# Mutating a nanobody against an Lrp/AsnC family regulator

The target was an Lrp/AsnC family transcriptional regulator from Actinomycetes.

Target sequence: MDLAPAQFGFHATAYLWLTVTPGDLDATGTALSLPPETTFTAAVTGAANLLVTVTCRDTEDLYTFITTKVGVLPAVRQVEVVPVLHRLKQAGTRVHNGRLVLD

Starting nanobody, numbered sequentially along the chain: EVQLQASGGGLVQAGGSLRLSCAASRSISSLRSMGWYRQAPGKQRELVASILRSGRINYPDSVKGRFAISRDNAENTVYLQMNSLKPEDTAVYYCNTLDGNLRFFWGQGTQVTVSS

Co-folded model of the target and the binder:
Amino acid sequence: MDLAPAQFGFHATAYLWLTVTPGDLDATGTALSLPPETTFTAAVTGAANLLVTVTCRDTEDLYTFITTKVGVLPAVRQVEVVPVLHRLKQAGTRVHNGRLVLD
Amino acid sequence: EVQLQASGGGLVQAGGSLRLSCAASRSISSLRSMGWYRQAPGKQRELVASILRSGRINYPDSVKGRFAISRDNAENTVYLQMNSLKPEDTAVYYCNTLDGNLRFFWGQGTQVTVSS
């Protein structure tokens, strides 16, 4: 079972919706899956074609990630960053006094 | 939406200095970040400097100590002061921003050429 990350520090999670030149999609997705902040990468359809989920220590580190890891990728035509303010539903897992509590 | 205009590029001798400017179409005090990037022919784009709204600054080791990013909120302009320039600094320089709605916008590039 997992621990809720907010108990052990502030975390900033965001969805990065990227529009990437189609011929460079795989290379861009691979480059963005390497940093340890990246928790999920998927090719998608729609206005954006790459979804990357990142978790950083705080919002300052999130913005630093975007400028240092995303800004250097020339195939990225557009980025929309959607931060998670807090989770409204998280299945089945709670942490109380540092211990997992199952309902 | 934010429009960015980069300027100040040119030809300079090694050891010289240049100051790049990036003028924004909106108040820069509302932007989440401003950054400078460069791309030389045949090379990947790299970060040169970034500044967050909080004032937190990042430089890569290749320019640390030689380049300085700053902003002037009254002029809606971000600057890159480049000192001790080397031929390896030759590139097209771009500014960008992460705006208050967390969208990336890029300016046009400005050419910097450092001759030996």

Every structure and binding outcome here was computed, and none was measured.

## Leucine 102 to asparagine, arginine 103 to glutamate

In the binder's CDR3, Leu102 lay against the target's Tyr63, Val81 and Pro83 and shared a backbone hydrogen bond with Val81, while Arg103 touched Glu80. The variant was predicted to perform on par with the starting design, which stayed in place.

Asn102 met the target's Glu80 and Val81 without the backbone bond, and Glu103 only grazed the surface. The contacts don't explain why these losses cost so little.

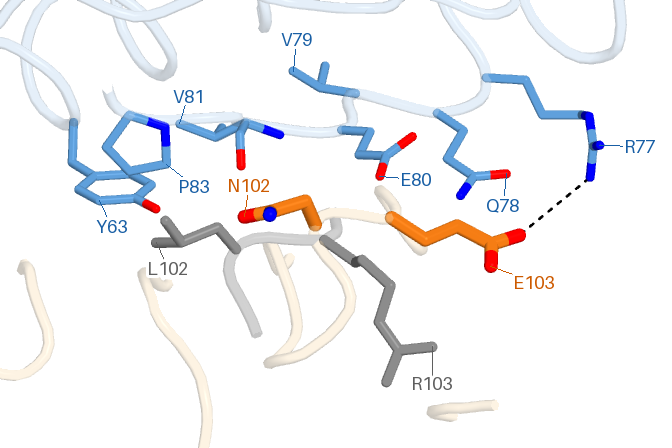
Leucine 102 to asparagine and arginine 103 to glutamate near the target's Tyr63, Glu80 and Val81, with old side chains gray, new ones orange and target residues blue. Here and below, any dashes link polar atoms that lie close in one sampled model; only those that persist from model to model count as bonds in the text.

## Leucine 52 to phenylalanine, arginine 56 to asparagine, leucine 102 to asparagine

In CDR2, Leu52 touched the target's Glu60 and Tyr63, and Arg56 formed a salt bridge with Asp61. With both replaced, along with Leu102, the nanobody became a weaker predicted binder than the start.

Phe52 kept only Tyr63, and Asn56 traded the salt bridge for a hydrogen bond to Glu60. Since Asn102 had been tolerated before, the CDR2 mutations seemed the likelier cause.

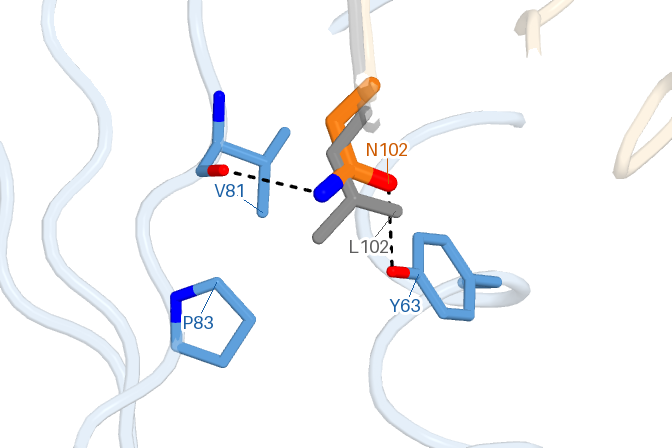
Leucine 102 to asparagine, with the target's Tyr63, Val81 and Pro83.

## Leucine 102 to valine, phenylalanine 104 to methionine

Like Leu102, the binder's Phe104 hydrogen-bonded to a target strand through its backbone, in this case at Val79. It also contacted Ile66 and Gly71. Computed binding was tighter, making this the best design so far.

Val102 touched the target's Tyr63 and Val81, and Met104 touched Gly71 and Val79. Both backbone bonds disappeared, but the binder's Leu98 reached Ile66. Smaller or more flexible hydrophobic side chains may have let CDR3 settle more comfortably.

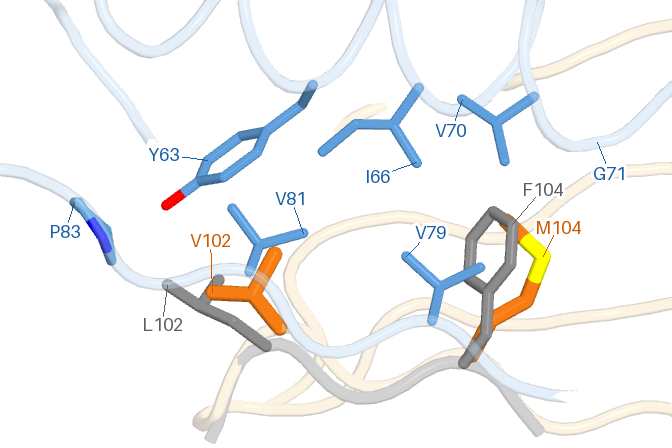
Leucine 102 to valine and phenylalanine 104 to methionine, with the target's Tyr63, Ile66, Val79 and Val81.

## Arginine 32 to proline, leucine 98 to valine, asparagine 101 to glutamine

Arg32 in CDR1 rested on the target's Tyr63. In CDR3, Leu98 touched Tyr63 and Ile66, and Asn101 brushed Val81. This variant was predicted to perform worse than the best design so far.

The replacements kept the same partners, although the binder's Leu52 lost Tyr63. Proline may have constrained CDR1, but the contacts offered no clear explanation.

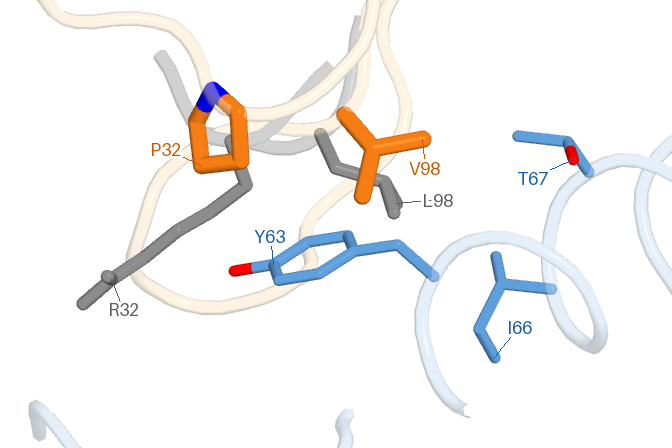
Leucine 98 to valine and arginine 32 to proline, with the target's Tyr63, Ile66 and Thr67.

## Arginine 32 to isoleucine, serine 50 to glycine, serine 54 to tyrosine

Arg32 contacted the target's Tyr63, while in CDR2 Ser50 skimmed Thr67 and Ser54 hydrogen-bonded to Glu60. Once these mutations were introduced, the nanobody became a weaker binder in the model.

Ile32 still reached Tyr63, but Gly50 had no lasting contact and Tyr54 hardly met Glu60. Losing serine's hydrogen bond to that acid plausibly contributed.

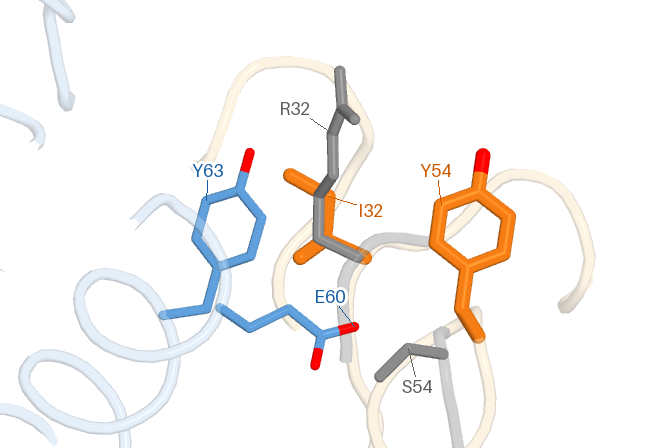
Arginine 32 to isoleucine and serine 54 to tyrosine, with the target's Glu60 and Tyr63.

## Serine 33 to phenylalanine, serine 50 to asparagine, valine 102 to leucine

Ser33 in CDR1 and Ser50 only grazed the target's Thr67, while Val102 touched Tyr63 and Val81. The prediction was tighter binding, and this became the best design so far, with Met104 carried along.

Phe33 spread across the target's Tyr63, Ile66 and Thr67, and Asn50 hydrogen-bonded to Thr67. Leu102 reached Pro83, and both CDR3 backbone bonds returned. Larger side chains probably filled space the serines had left along the helix, though no mutation could be credited alone.

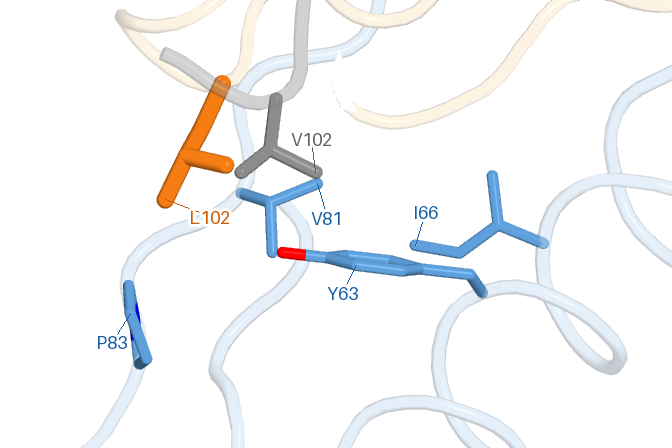
Valine 102 to leucine, with the target's Tyr63, Val81 and Pro83.

## Phenylalanine 33 to glutamate, asparagine 50 to serine

Phe33 covered the target's Tyr63, Ile66 and Thr67, and Asn50 bonded to Thr67. The variant's predicted performance fell far below the best design so far.

Glu33 and Ser50 touched only Thr67, with no hydrogen bond. A carboxylate was probably a poor substitute for a ring on this largely nonpolar patch.

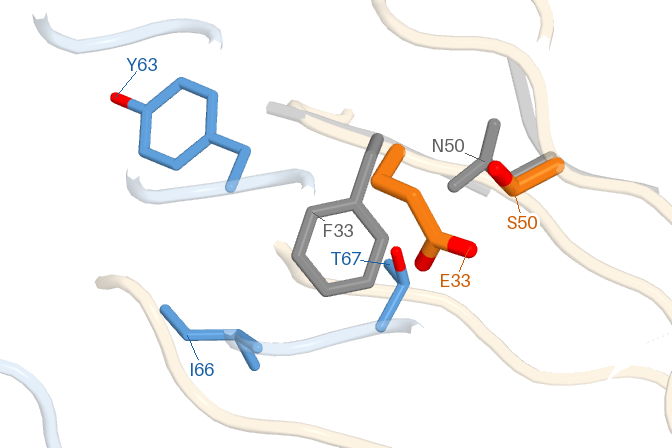
Phenylalanine 33 to glutamate and asparagine 50 to serine, with the target's Tyr63, Ile66 and Thr67.

## Asparagine 50 to arginine, serine 54 to threonine, leucine 102 to valine

Asn50 and Ser54 hydrogen-bonded to the target's Thr67 and Glu60 respectively, and Leu102 lay on Val81 and Pro83. These mutations made the nanobody a much weaker predicted binder.

Arg50 bonded to the target's Thr64 instead, Thr54 lost steady contact, and Val102 gave up Pro83. The binder's Arg56 switched from Asp61 to Glu60. The bulkier residues may have disturbed CDR2's polar network.

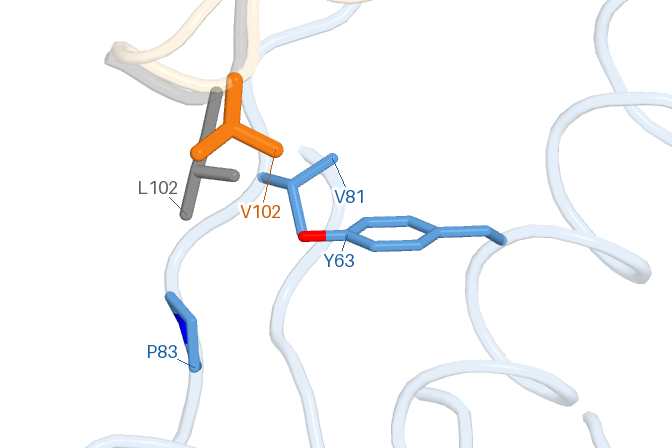
Leucine 102 to valine, with the target's Tyr63, Val81 and Pro83.

## Arginine 32 to asparagine, phenylalanine 33 to tyrosine

By now Arg32 also hydrogen-bonded to the target's Tyr63, beside Phe33's patch of Tyr63, Ile66 and Thr67. Computed binding was far weaker.

Asn32 touched Tyr63 without that bond. Tyr33 bonded to Thr67 and met Thr64, but left Ile66. The binder shifted, and its framework Tyr37 lost a bond to Thr67's backbone. Accommodating the extra hydroxyl may have displaced the interface.

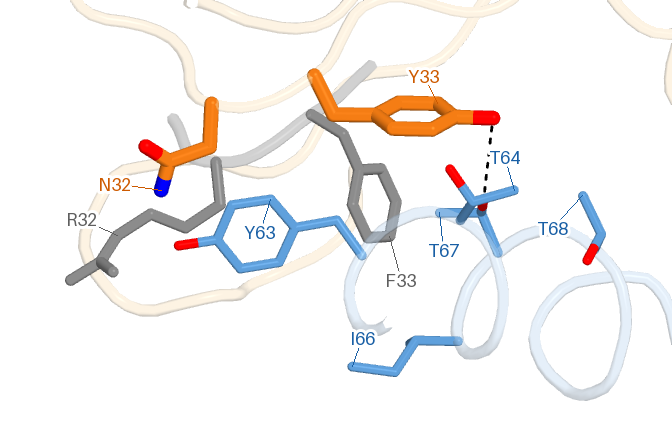
Phenylalanine 33 to tyrosine and arginine 32 to asparagine, with the target's Tyr63, Thr64, Ile66 and Thr67.

## Phenylalanine 33 to leucine, leucine 102 to asparagine, arginine 103 to glutamate

Phe33 sat on the target's helix, Leu102 on Val81 and Pro83, and Arg103 on Glu80. This variant was predicted to perform far worse than the best design so far.

It could not be placed reliably on the target. The same CDR3 pair had been neutral in the starting design, which cast suspicion on losing the ring at 33, although the background differed.

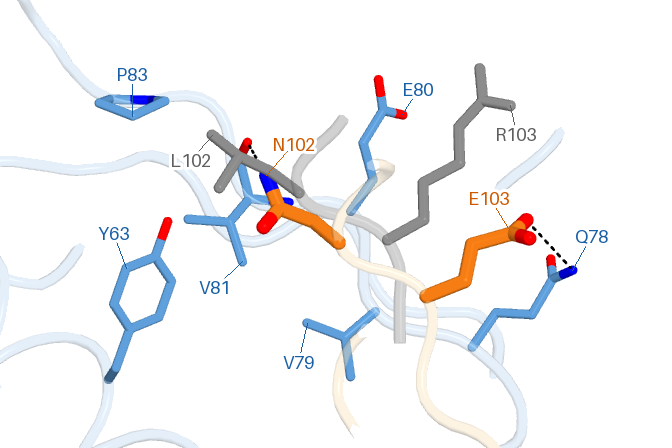
Leucine 102 to asparagine and arginine 103 to glutamate, with the target's Val79, Glu80 and Val81.

## Leucine 52 to methionine, arginine 56 to lysine, leucine 102 to tyrosine

Leu52 contacted the target's Glu60 and Tyr63, Arg56 paired with Asp61, and Leu102 held Val81 and Pro83. With these mutations, predicted binding became neither tighter nor weaker, and they were not kept.

Met52 and Tyr102 reproduced the old contacts, while Lys56 formed a salt bridge with Glu60. Preserving packing and charge apparently sufficed, even though the binder's Asn50 lost its hydrogen bond.

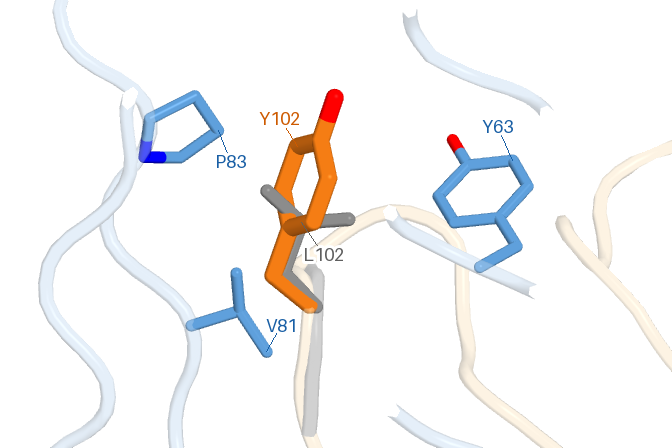
Leucine 102 to tyrosine, with the target's Tyr63, Val81 and Pro83.

## Leucine 52 to asparagine, asparagine 58 to tyrosine

In CDR2, Leu52 leaned on the target's Glu60 and Tyr63, while Asn58 brushed Thr64. The calculation gave much weaker binding.

Neither new residue held a contact, and the binder's Ser54 lost its bond to Glu60. Leucine's hydrophobic packing may have been steadying the loop, though Tyr58 could share the blame.

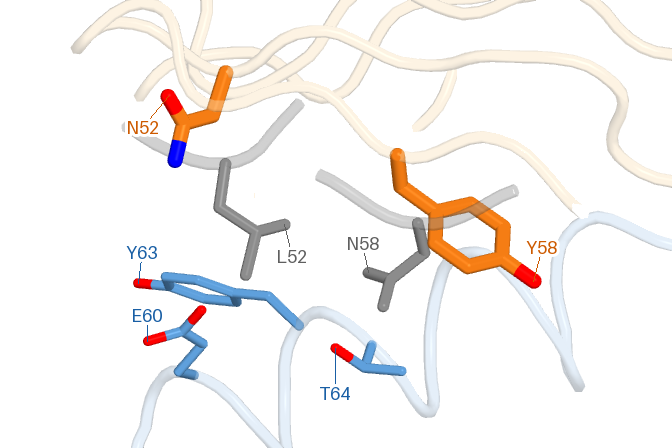
Leucine 52 to asparagine and asparagine 58 to tyrosine, with the target's Glu60, Tyr63 and Thr64.

## Arginine 56 to leucine, leucine 102 to isoleucine

Arg56 supplied the salt bridge to the target's Asp61, and Leu102 the backbone bond to Val81. In the prediction, the variant performed far worse than the best design so far.

No trustworthy arrangement of the complex emerged. Leucine could not pair with an acid, which may have mattered, but isoleucine's effect was not separable.

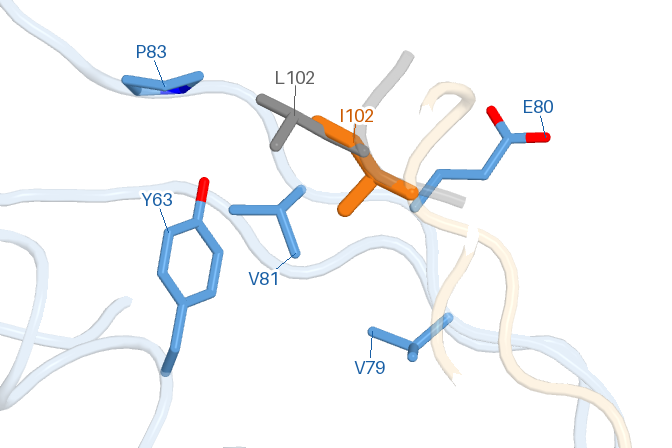
Leucine 102 to isoleucine, with the target's Tyr63, Val81 and Pro83.

## Asparagine 50 to serine, arginine 56 to serine

Asn50 bonded to the target's Thr67, and Arg56 to Asp61. With serine at both positions, the nanobody became a far weaker predicted binder.

Its placement was uncertain. Ser50 had appeared in earlier best designs, so the missing positive charge at 56 seemed the stronger suspect.

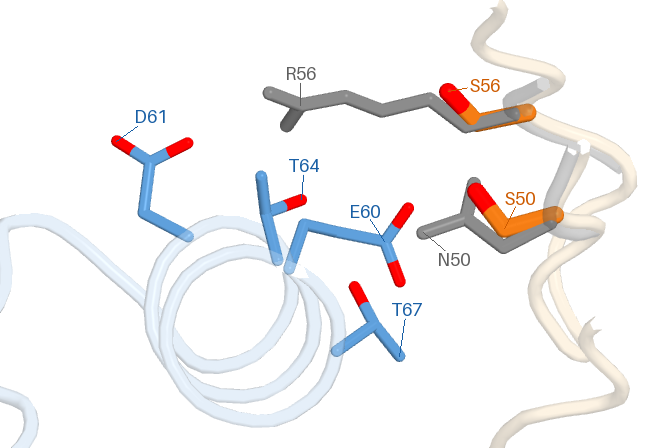
Arginine 56 to serine and asparagine 50 to serine, laid onto the earlier design's pose, with the target's Glu60, Asp61, Thr64 and Thr67.

## Arginine 32 to glutamate, leucine 98 to valine

Both binder residues touched the target's Tyr63, and Leu98 also reached Val81. Computed binding weakened sharply.

The model settled on no dependable binding position. Reversing a charge near the acidic end of the target's helix, or shortening the side chain at 98, could have been responsible.

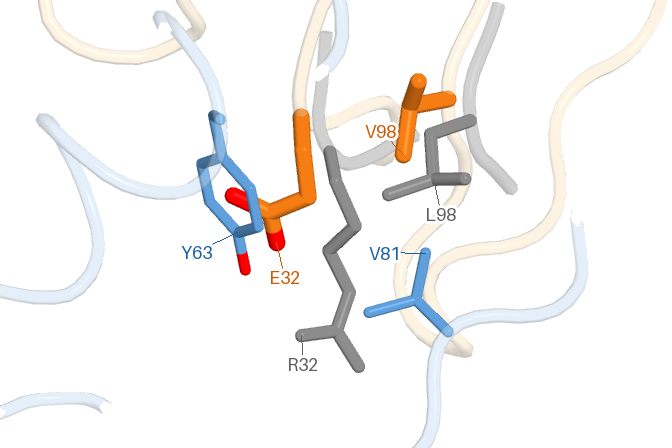
Arginine 32 to glutamate and leucine 98 to valine, with the target's Tyr63 and Val81.

## Leucine 102 to isoleucine, methionine 104 to proline

Leu102 and Met104 made backbone hydrogen bonds to the target's Val81 and Val79. The variant was predicted to perform far worse than the best design so far.

Ile102 barely reached the strand, Pro104 touched the target's Gln78 and Val79, and both bonds vanished. Proline lacks a backbone NH and distorts strands, so it may have pulled CDR3 out of alignment.

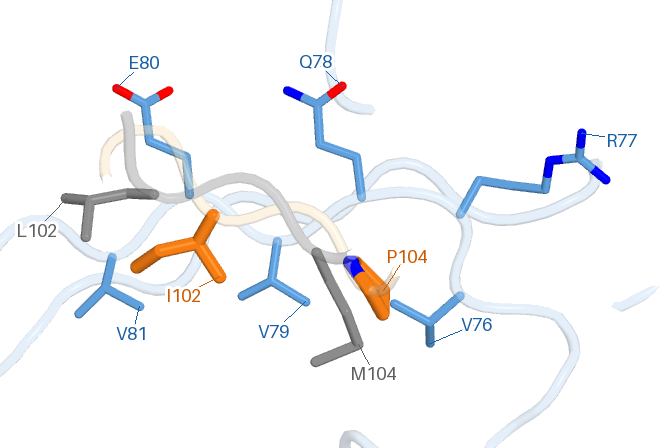
Leucine 102 to isoleucine and methionine 104 to proline, with the old binder laid onto the new pose beside the target's Gln78, Val79 and Val81.

## The final design

The best design overall differed from the start by serine 33 to phenylalanine, serine 50 to asparagine and phenylalanine 104 to methionine. It was predicted to bind far better, with a confidently modelled interface.

Final sequence: EVQLQASGGGLVQAGGSLRLSCAASRSISSLRFMGWYRQAPGKQRELVANILRSGRINYPDSVKGRFAISRDNAENTVYLQMNSLKPEDTAVYYCNTLDGNLRMFWGQGTQVTVSS

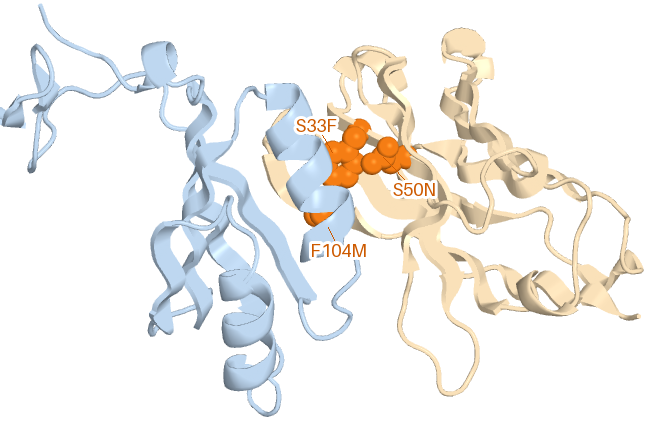
The final complex, with the target pale blue, the binder pale orange and side chains that differ from the start as orange spheres.

## What this target wants from a binder

On the target's helix, the predictions favored hydrophobic cover for Tyr63, Ile66 and Thr67: phenylalanine at binder position 33, leucine or methionine at 52, and leucine at 98. Beside these they favored Arg32 facing Tyr63 and Asn50 facing Thr67. The acidic Glu60 and Asp61 suited a small hydrogen-bond donor at 54 and arginine or lysine at 56.

Along the target's strand, the predictions favored CDR3 backbone pairing with Val79 and Val81, with methionine at 104 and leucine at the fairly tolerant 102. The binder's framework residues Tyr37, Arg45 and Trp106 completed the interface around the target's Gly71, Val72 and Pro74.

Because mutations came in groups, the warnings are inferences. The predictions argued against replacing the binder's Arg32 or Phe33, removing the charge at 56, making 52 polar, enlarging 54, or placing isoleucine at 102 or proline at 104.